Binder substitutions against a Type VI secretion protein

The target is a Type VI secretion protein from Betaproteobacteria, or possibly one domain of it. Its binding site consists mostly of strands, where hydrophobic side chains lie among polar and charged ones, with a few loop residues alongside.

Target sequence: MQVLALCLAVGGCSMFKPSIKLSSVSFSVASQANDDTPIPIDLVVVDDEELLKKLLALPASQWFEQRAQLQRDFPQALYVWSKELVPGQRLDVADAPVKGRRGAVVLVYAGYSSPGMHRLRLDQQKNVILYLDSQDVRWVSGD

Starting minibinder, 88 residues: MKREEILLKESRKKLGKKAKGVYIVDGDDANLFVTYKKKGKRYTAVFNLSGVSEEEVEKNADKIVEEAKEKLKKSRFVEIDVAEVIAQ

Predicted structure:
């Protein structure tokens, strides 16, 4: 009788995490947003509670400054999708590059020149519409 | 009736009875975002109302939303420059 077959990991069965709800993101940029200067946009997937706490304390400028090091420090808990939007631009991302990832929070950072958090949490909605106004990113709609 | 309300009412008539509107003003920019579902798909029209009077919208609501309807045949996220449509 093989006692060795007994030790299947009981703790391993608790690793199921739900898929991220976010499927699409649409952006609408005001005609002279950010003093008529392009705005870097990061969609950030965070799968670590301590990292999330850190990111929720970061203004956008510090996120963009630190993101390379944070990606090196948390290579399996941090995923970043980057885009640059110009004033007056409309962009529909019909298949958000974060779709289907599991157990994670999704943030957007908008790289405005002005100080501020310039950050929203997106993962609780399936389809999100964002407006980049003159000095900040705003929530328009989500379902 | 306000410009955005006129267009939302016309949008409910032409696009979807349960269309929802979000109106955003930022300095000189005024935009009405209209979203609706049709056959399981979500559609959005962005009406740029900057510099357009209530009277102009009232007189042209049918034309404005019809332009949106035509663009929505080819894309699920469209922008309508209301002043441009009125000038046509």
């Amino acid at each position: 009788m093989q006692v060795l077959a007994l030790c299947l990991a009981v703790g391993g069965c608790s690793m199921f995490k739900p898929s991220i709800k976010l499927s699409s993101v649409s952006f609408s940029v005001a005609s002279q947003a950010n003093d008529d200067t392009p705005i870097p946009i990061d969609l950030v997937v965070v799968d670590d509670e301590e990292l999330l706490k850190k990111l929720l304390a970061l203004p956008a400028s510090q996120w963009f400054e630190q993101r390379a090091q944070l990606q090196r420090d948390f290579p399996q808990a941090l995923y970043v999708w980057s885009k640059e939007l110009v004033p007056g631009q409309r962009l529909d991302v019909a298949d958000a590059p974060v779709k289907g990832r599991r157990g994670a929070v999704v943030l957007v950072y908008a790289g405005y020149s002005s100080p501020g958090m310039h950050r929203l949490r997106l993962d609780q909605q399936k389809n999100v519409i964002l407006y980049l106004d003159s000095q900040d990113v705003r929530w328009v709609s989500g379902d | 009736m306000k410009r955005e309300e006129i267009l939302l009412k016309e949008s409910r008539k032409k696009l979807g009875k349960k269309a929802k509107g979000v109106y955003i003003v930022d300095g000189d920019d005024a935009n009405l975002f209209v979203t609706y579902k049709k056959k399981g798909k979500r559609y959005t029209a962005v009406f740029n109302l900057s510099g357009v009077s209530e009277e102009e919208v009232e007189k042209n609501a049918d034309k404005i939303v019809e332009e949106a309807k035509e663009k929505l045949k080819k894309s699920r996220f469209v922008e309508i420059d209301v002043a441009e449509v009125i000038a046509q």

All structures and binding changes here are computed, and none is confirmed by measurement. Each design alters the current lead, meaning the best design so far. Target residues are labelled as such, and all others are the binder's.

1. Is N31L expected to keep, gain or lose binding? Prediction: A large gain. On strand 2, N31 only grazes target R90 and Y131, whereas leucine packs against both, probably because a nonpolar side chain suits the tyrosine ring and arginine stem. D26 and D29 also gain hydrogen bonds to target Y131. This design becomes the current lead.

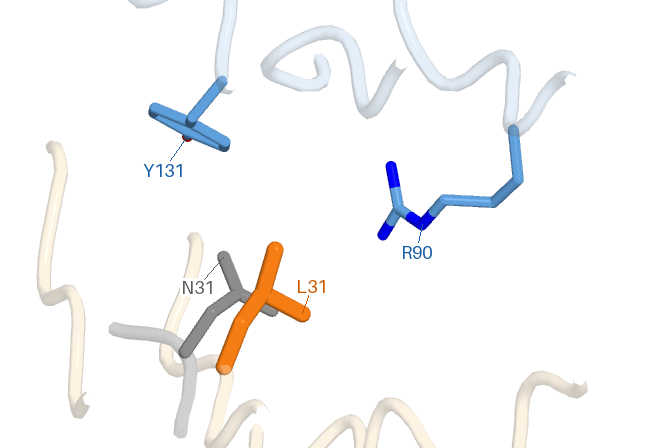
N31L beside target R90 and Y131, with the old side chain gray, the new one orange and target residues blue. These views use one predicted model apiece and draw its polar contacts as dashes; only those that persist from model to model count as bonds in the text.

2. Is it true that R42Q binds more poorly than the current lead? Prediction: No, it binds more strongly. This strand 3 position keeps its packing against target N127 but gives up a salt bridge to target D143, so the contacts do not readily explain the gain. R42Q is carried forward.

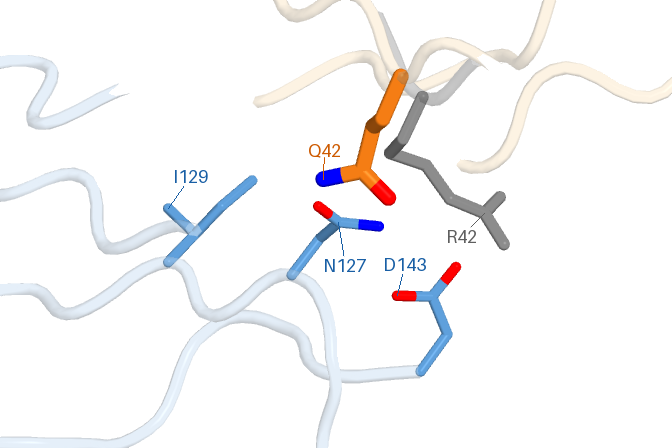
R42Q near target N127, I129 and D143.

3. Hypothetically, would D29E make binding worse or better? Prediction: Neither. The longer acid on strand 2 reaches target R90 for a salt bridge but loses a hydrogen bond to the side chain of target S31, perhaps an even trade. D29 stays.

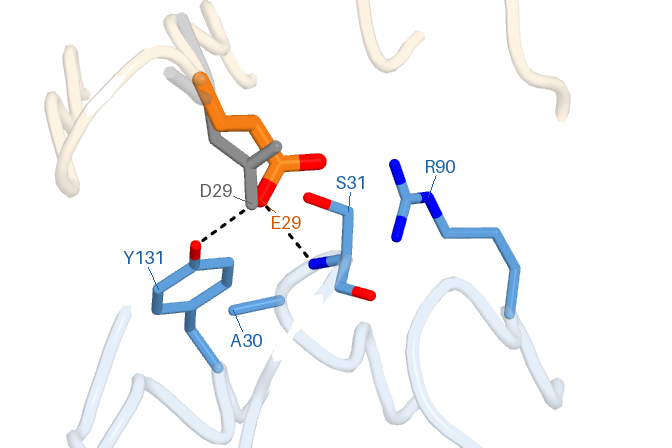
D29E near target A30, S31, R90 and Y131.

4. Should K37F/R76E/E79D keep, gain or lose binding? Prediction: A large loss. F37 forfeits a salt bridge to target D143. Loop residue 76 loses its salt bridge to target D92, hydrogen bond to target S24 and packing against target A94. D79 still pairs with target R90. The lost charge pairs are plausible causes, though no substitution is isolated, and none is kept.

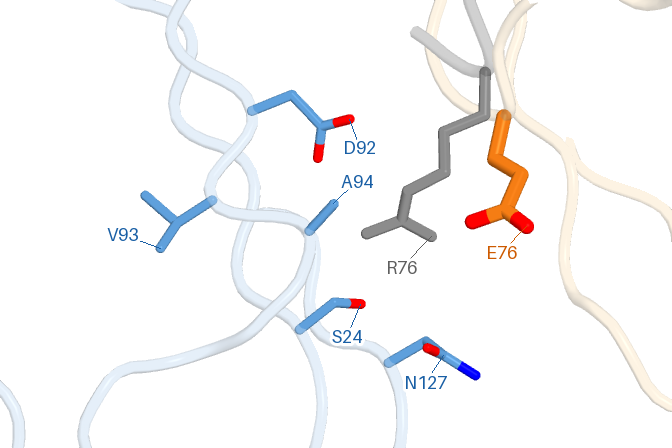
R76E near target S24, D92 and A94.

5. A colleague thinks E79R weakens binding; does it? Prediction: Yes, greatly. On strand 4, E79 forms a salt bridge with target R90, while arginine merely brushes that area. Replacing an attractive pair with two positive charges probably explains the drop. E79 stays.

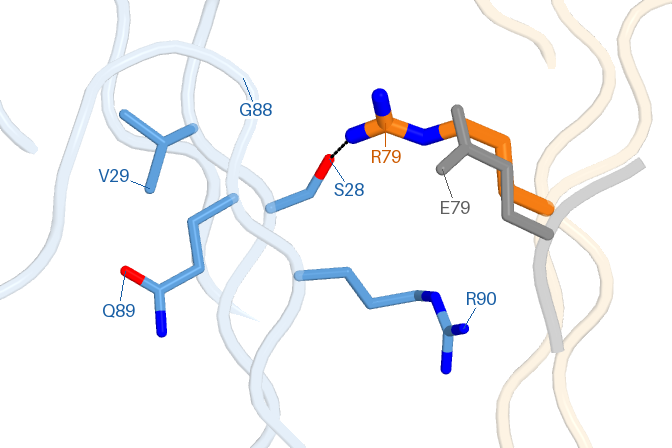
E79R near target S28, V29, G88, Q89 and R90.

6. Would D62E make the binder worse or better? Prediction: Neither. This helix 2 position has no lasting contact with the target as either acid, and the current lead stands.

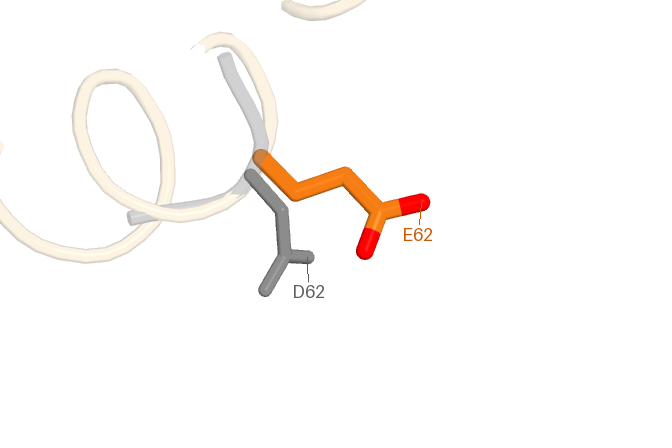
D62E, with no target residue close enough to draw.

7. Is F33Y likely to keep, gain or lose binding? Prediction: Likely to lose it. On strand 2, F33 rests against target S28, I129, Y131 and V140. Tyrosine hydrogen-bonds to target S28 but stops packing against target Y131, and D26 loses its hydrogen bonds to target S134. The hydroxyl may fit poorly in this largely nonpolar patch. F33 stays.

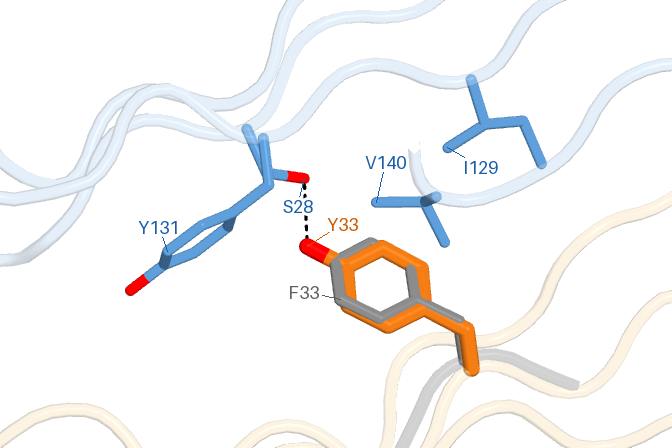
F33Y near target S28, I129, Y131 and V140.

8. Is it true that V22I/Q42L/R76N/E79D binds more poorly? Prediction: Yes, far more poorly. Positions 22, 42 and 79 keep their partners, but N76 hardly reaches target D92 and loses target S24 and A94. That points toward losing R76, although E79D appears both here and in design 4 and could share the blame. The set is dropped.

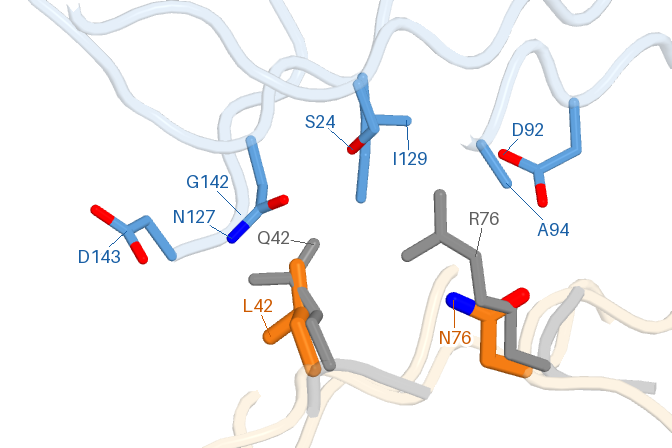
R76N and Q42L near target S24, D92, A94 and N127.

9. Hypothetically, would D28S/D29Y/L31E/Q42Y bind worse or better? Prediction: Much worse. The variant cannot be placed reliably on the target, so its contacts are unknown. It replaces D29, which hydrogen-bonds to target S31 and Y131, and puts a charge where L31 meets that tyrosine. Either might hurt, but the four effects cannot be separated. The current lead stands.

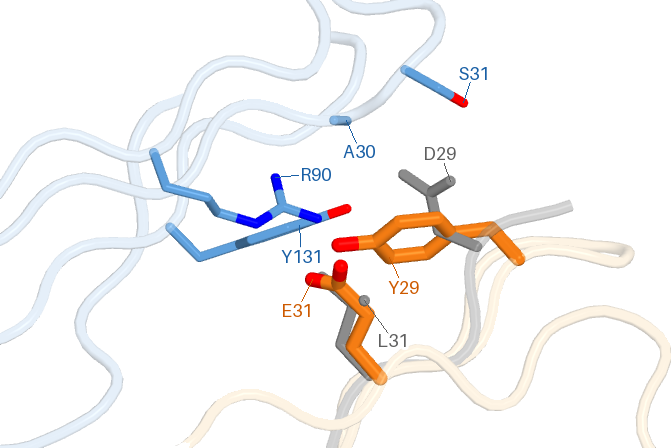
D29Y and L31E, laid onto the earlier design's pose, near target A30, S31, R90 and Y131.

10. Is D29P expected to keep, gain or lose binding? Prediction: A large loss. Proline has no polar side chain, and the hydrogen bonds to target S31 and Y131 disappear, which probably accounts for the decline. D26 also lets go of target Y131, though it gains a salt bridge to target R138. D29 stays.

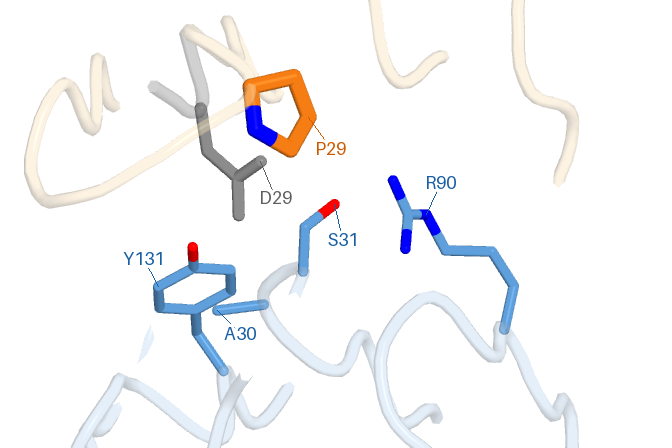
D29P near target A30, S31, R90 and Y131.

11. A colleague thinks D28N weakens binding; does it? Prediction: No, binding is comparable. Both residues only skim target Q32 from a loop, so this charge seems to matter little. D28 stays.

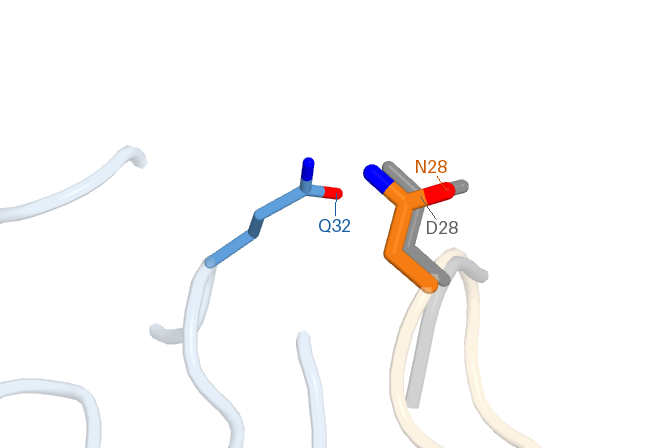
D28N near target Q32.

12. Would I24V/D28N/E79N make binding worse or better? Prediction: Worse. V24 still meets target Y131, N28 has no stable contact, and N79 touches target R90 without a salt bridge. Since D28N alone changes little, the missing charge pair is a likely cause, though unproven. None is kept.

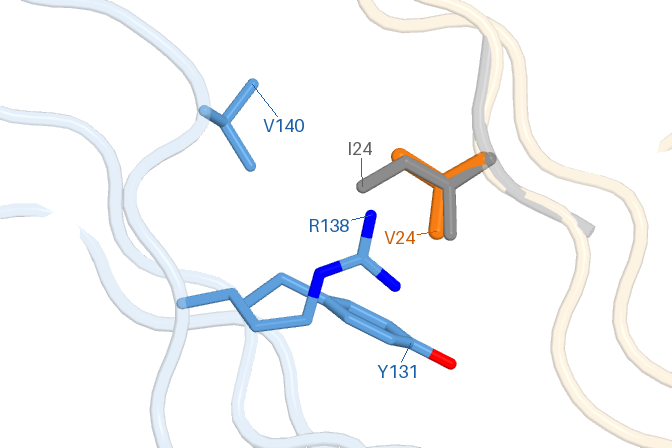
I24V near target Y131, R138 and V140.

13. Should V22K/T35I/V46I keep, gain or lose binding? Prediction: A gain. On strand 2, I35 packs against target I129, which threonine scarcely reaches. K22 on strand 1 still lies against target V140, and I46 on strand 3 remains marginal. Added hydrophobic contact at 35 may help, but it is not tested alone. All three join the current lead.

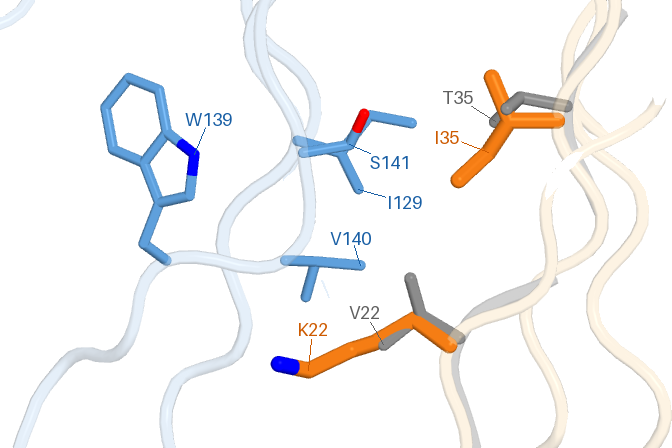
T35I and V22K near target I129, W139, V140 and S141.

14. Is it true that F33R/Q42N/F77N binds more poorly? Prediction: Yes, by a wide margin. No dependable bound arrangement emerges, leaving the new contacts unknown. Two rings are removed, F33 from the hydrophobic patch and strand 4's F77 from target S26 and D92, while the side chain facing target N127 shortens. Lost aromatic packing is one plausible reason. The set is dropped.

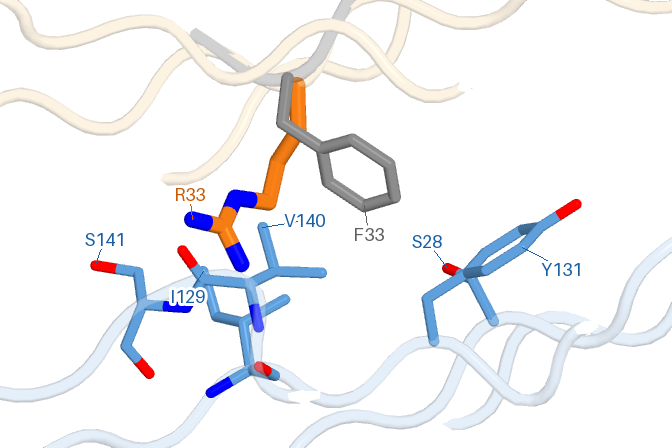
F33R, laid onto the earlier design's pose, near target S28, I129, Y131 and V140.

15. Hypothetically, would D26N/D29Y/I46Q/R76L bind worse or better? Prediction: Much worse. N26 and Y29 form hydrogen bonds to target D133, and Q46 forms one to target S28. However, position 29 loses target S31, L76 loses all of arginine's contacts, and F33 comes away from target S28 and I129. The new bonds apparently cannot offset these losses. The current lead stands.

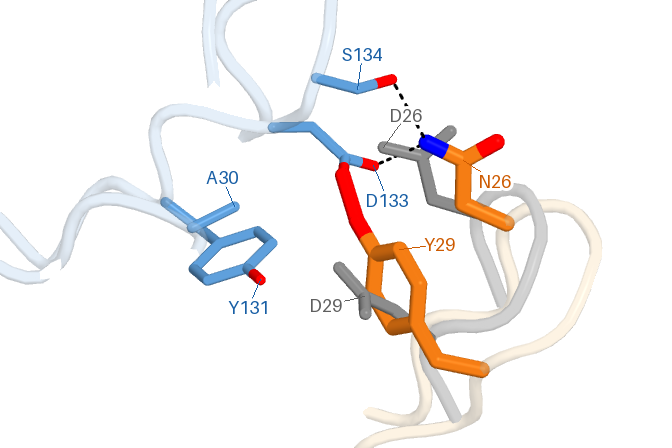
D26N and D29Y, with the old binder laid onto the new pose, near target A30, Y131, D133 and S134.

16. On the updated current lead, is D29E likely to keep, gain or lose binding? Prediction: Likely to keep it. Glutamate preserves the hydrogen bonds to target Y131 and the backbone of target S31, which may suffice. The bond to that serine's side chain goes, as does D26's bond to target Y131. D29 stays.

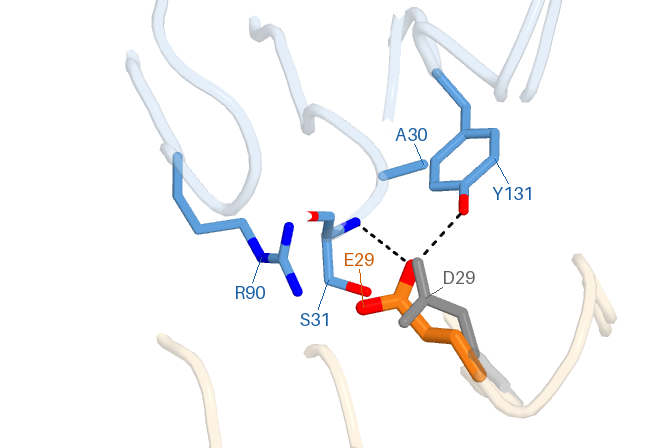
D29E near target A30, S31, R90 and Y131.

17. A colleague thinks S50T weakens binding; does it? Prediction: No, binding is similar. Neither residue engages the target steadily from this loop, and S50 stays.

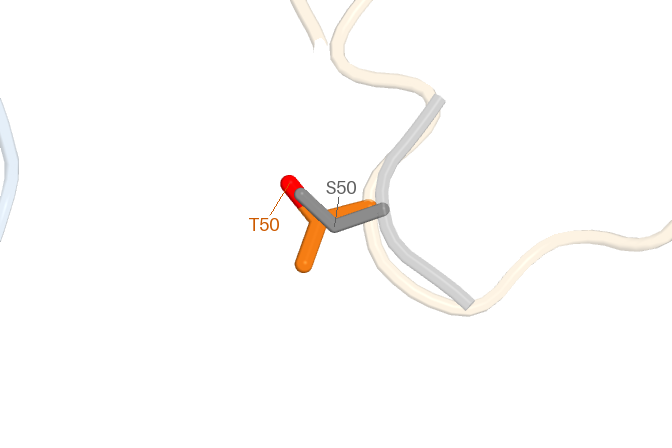
S50T, with no target residue close enough to draw.

18. Would K2S/V25T/D29E/A68G make binding worse or better? Prediction: Better. On strand 1, T25 gains a hydrogen bond from its backbone to target R138. E29 keeps aspartate's hydrogen bonds and adds packing against target A30. I24 now reaches target V140, and D26 packs against target A30 and S134 but loses its hydrogen bond to target Y131. Positions 2 and 68 make no stable contact. A closer fit along strand 1 may explain the gain, though no single substitution can claim it. All four are carried forward.

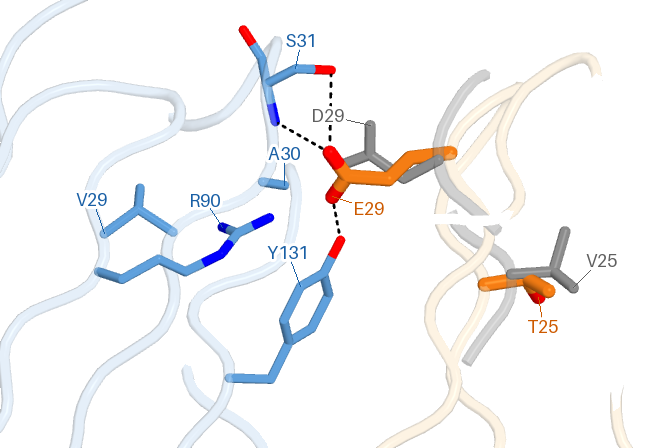
D29E and V25T with target V29, A30, S31, R90 and Y131.

19. Is I24V expected to keep, gain or lose binding? Prediction: Likely to keep it. The shorter side chain on strand 1 loses target R138 and V140 but retains target Y131, suggesting that the extra reach adds little. I24 stays.

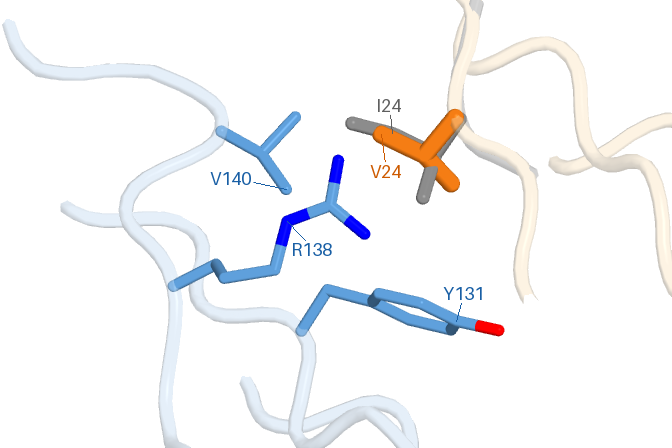
I24V near target Y131, R138 and V140.

The overall best is design 18, carrying K2S/V22K/V25T/D29E/N31L/T35I/R42Q/V46I/A68G. It is predicted to bind far better than the starting minibinder, and its interface is modelled with confidence.

Final sequence: MSREEILLKESRKKLGKKAKGKYITDGDEALLFVIYKKKGKQYTAIFNLSGVSEEEVEKNADKIVEEGKEKLKKSRFVEIDVAEVIAQ

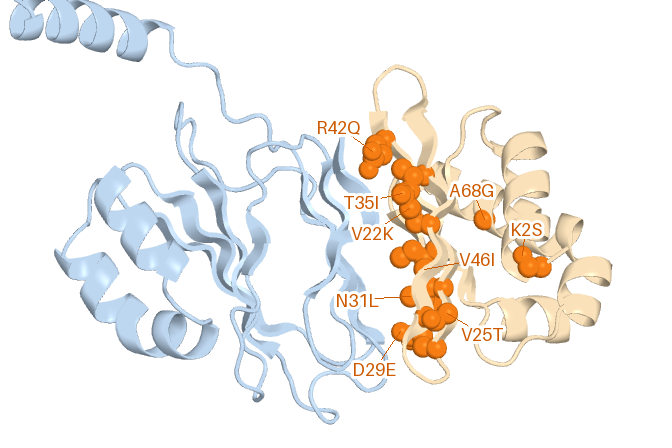
The final complex, with the target pale blue, the binder pale orange and side chains that differ from the start as orange spheres.

Against this target, the predictions favor a hydrophobic strand face over target I129, Y131 and V140. Leucine at 31 gives the clearest single gain, and phenylalanine at 33 is preferred to tyrosine. Isoleucine or valine at 24, together with K22, I35 and T44, completes that face.

Around it, they favor matched polar partners: aspartate or glutamate at 29 for target S31 and Y131, glutamate at 79 for target R90, and glutamine over arginine at 42. R76 beside target D92, F77 against target S26 and D26 bonded to target S134 also appear useful, though they are only ever replaced in combination.

The predictions argue against proline at 29, a positive charge at 79 and, less certainly, charges at 31 or 33 or the loss of R76. Conservative substitutions at 28, 50 and 62 are expected to change little.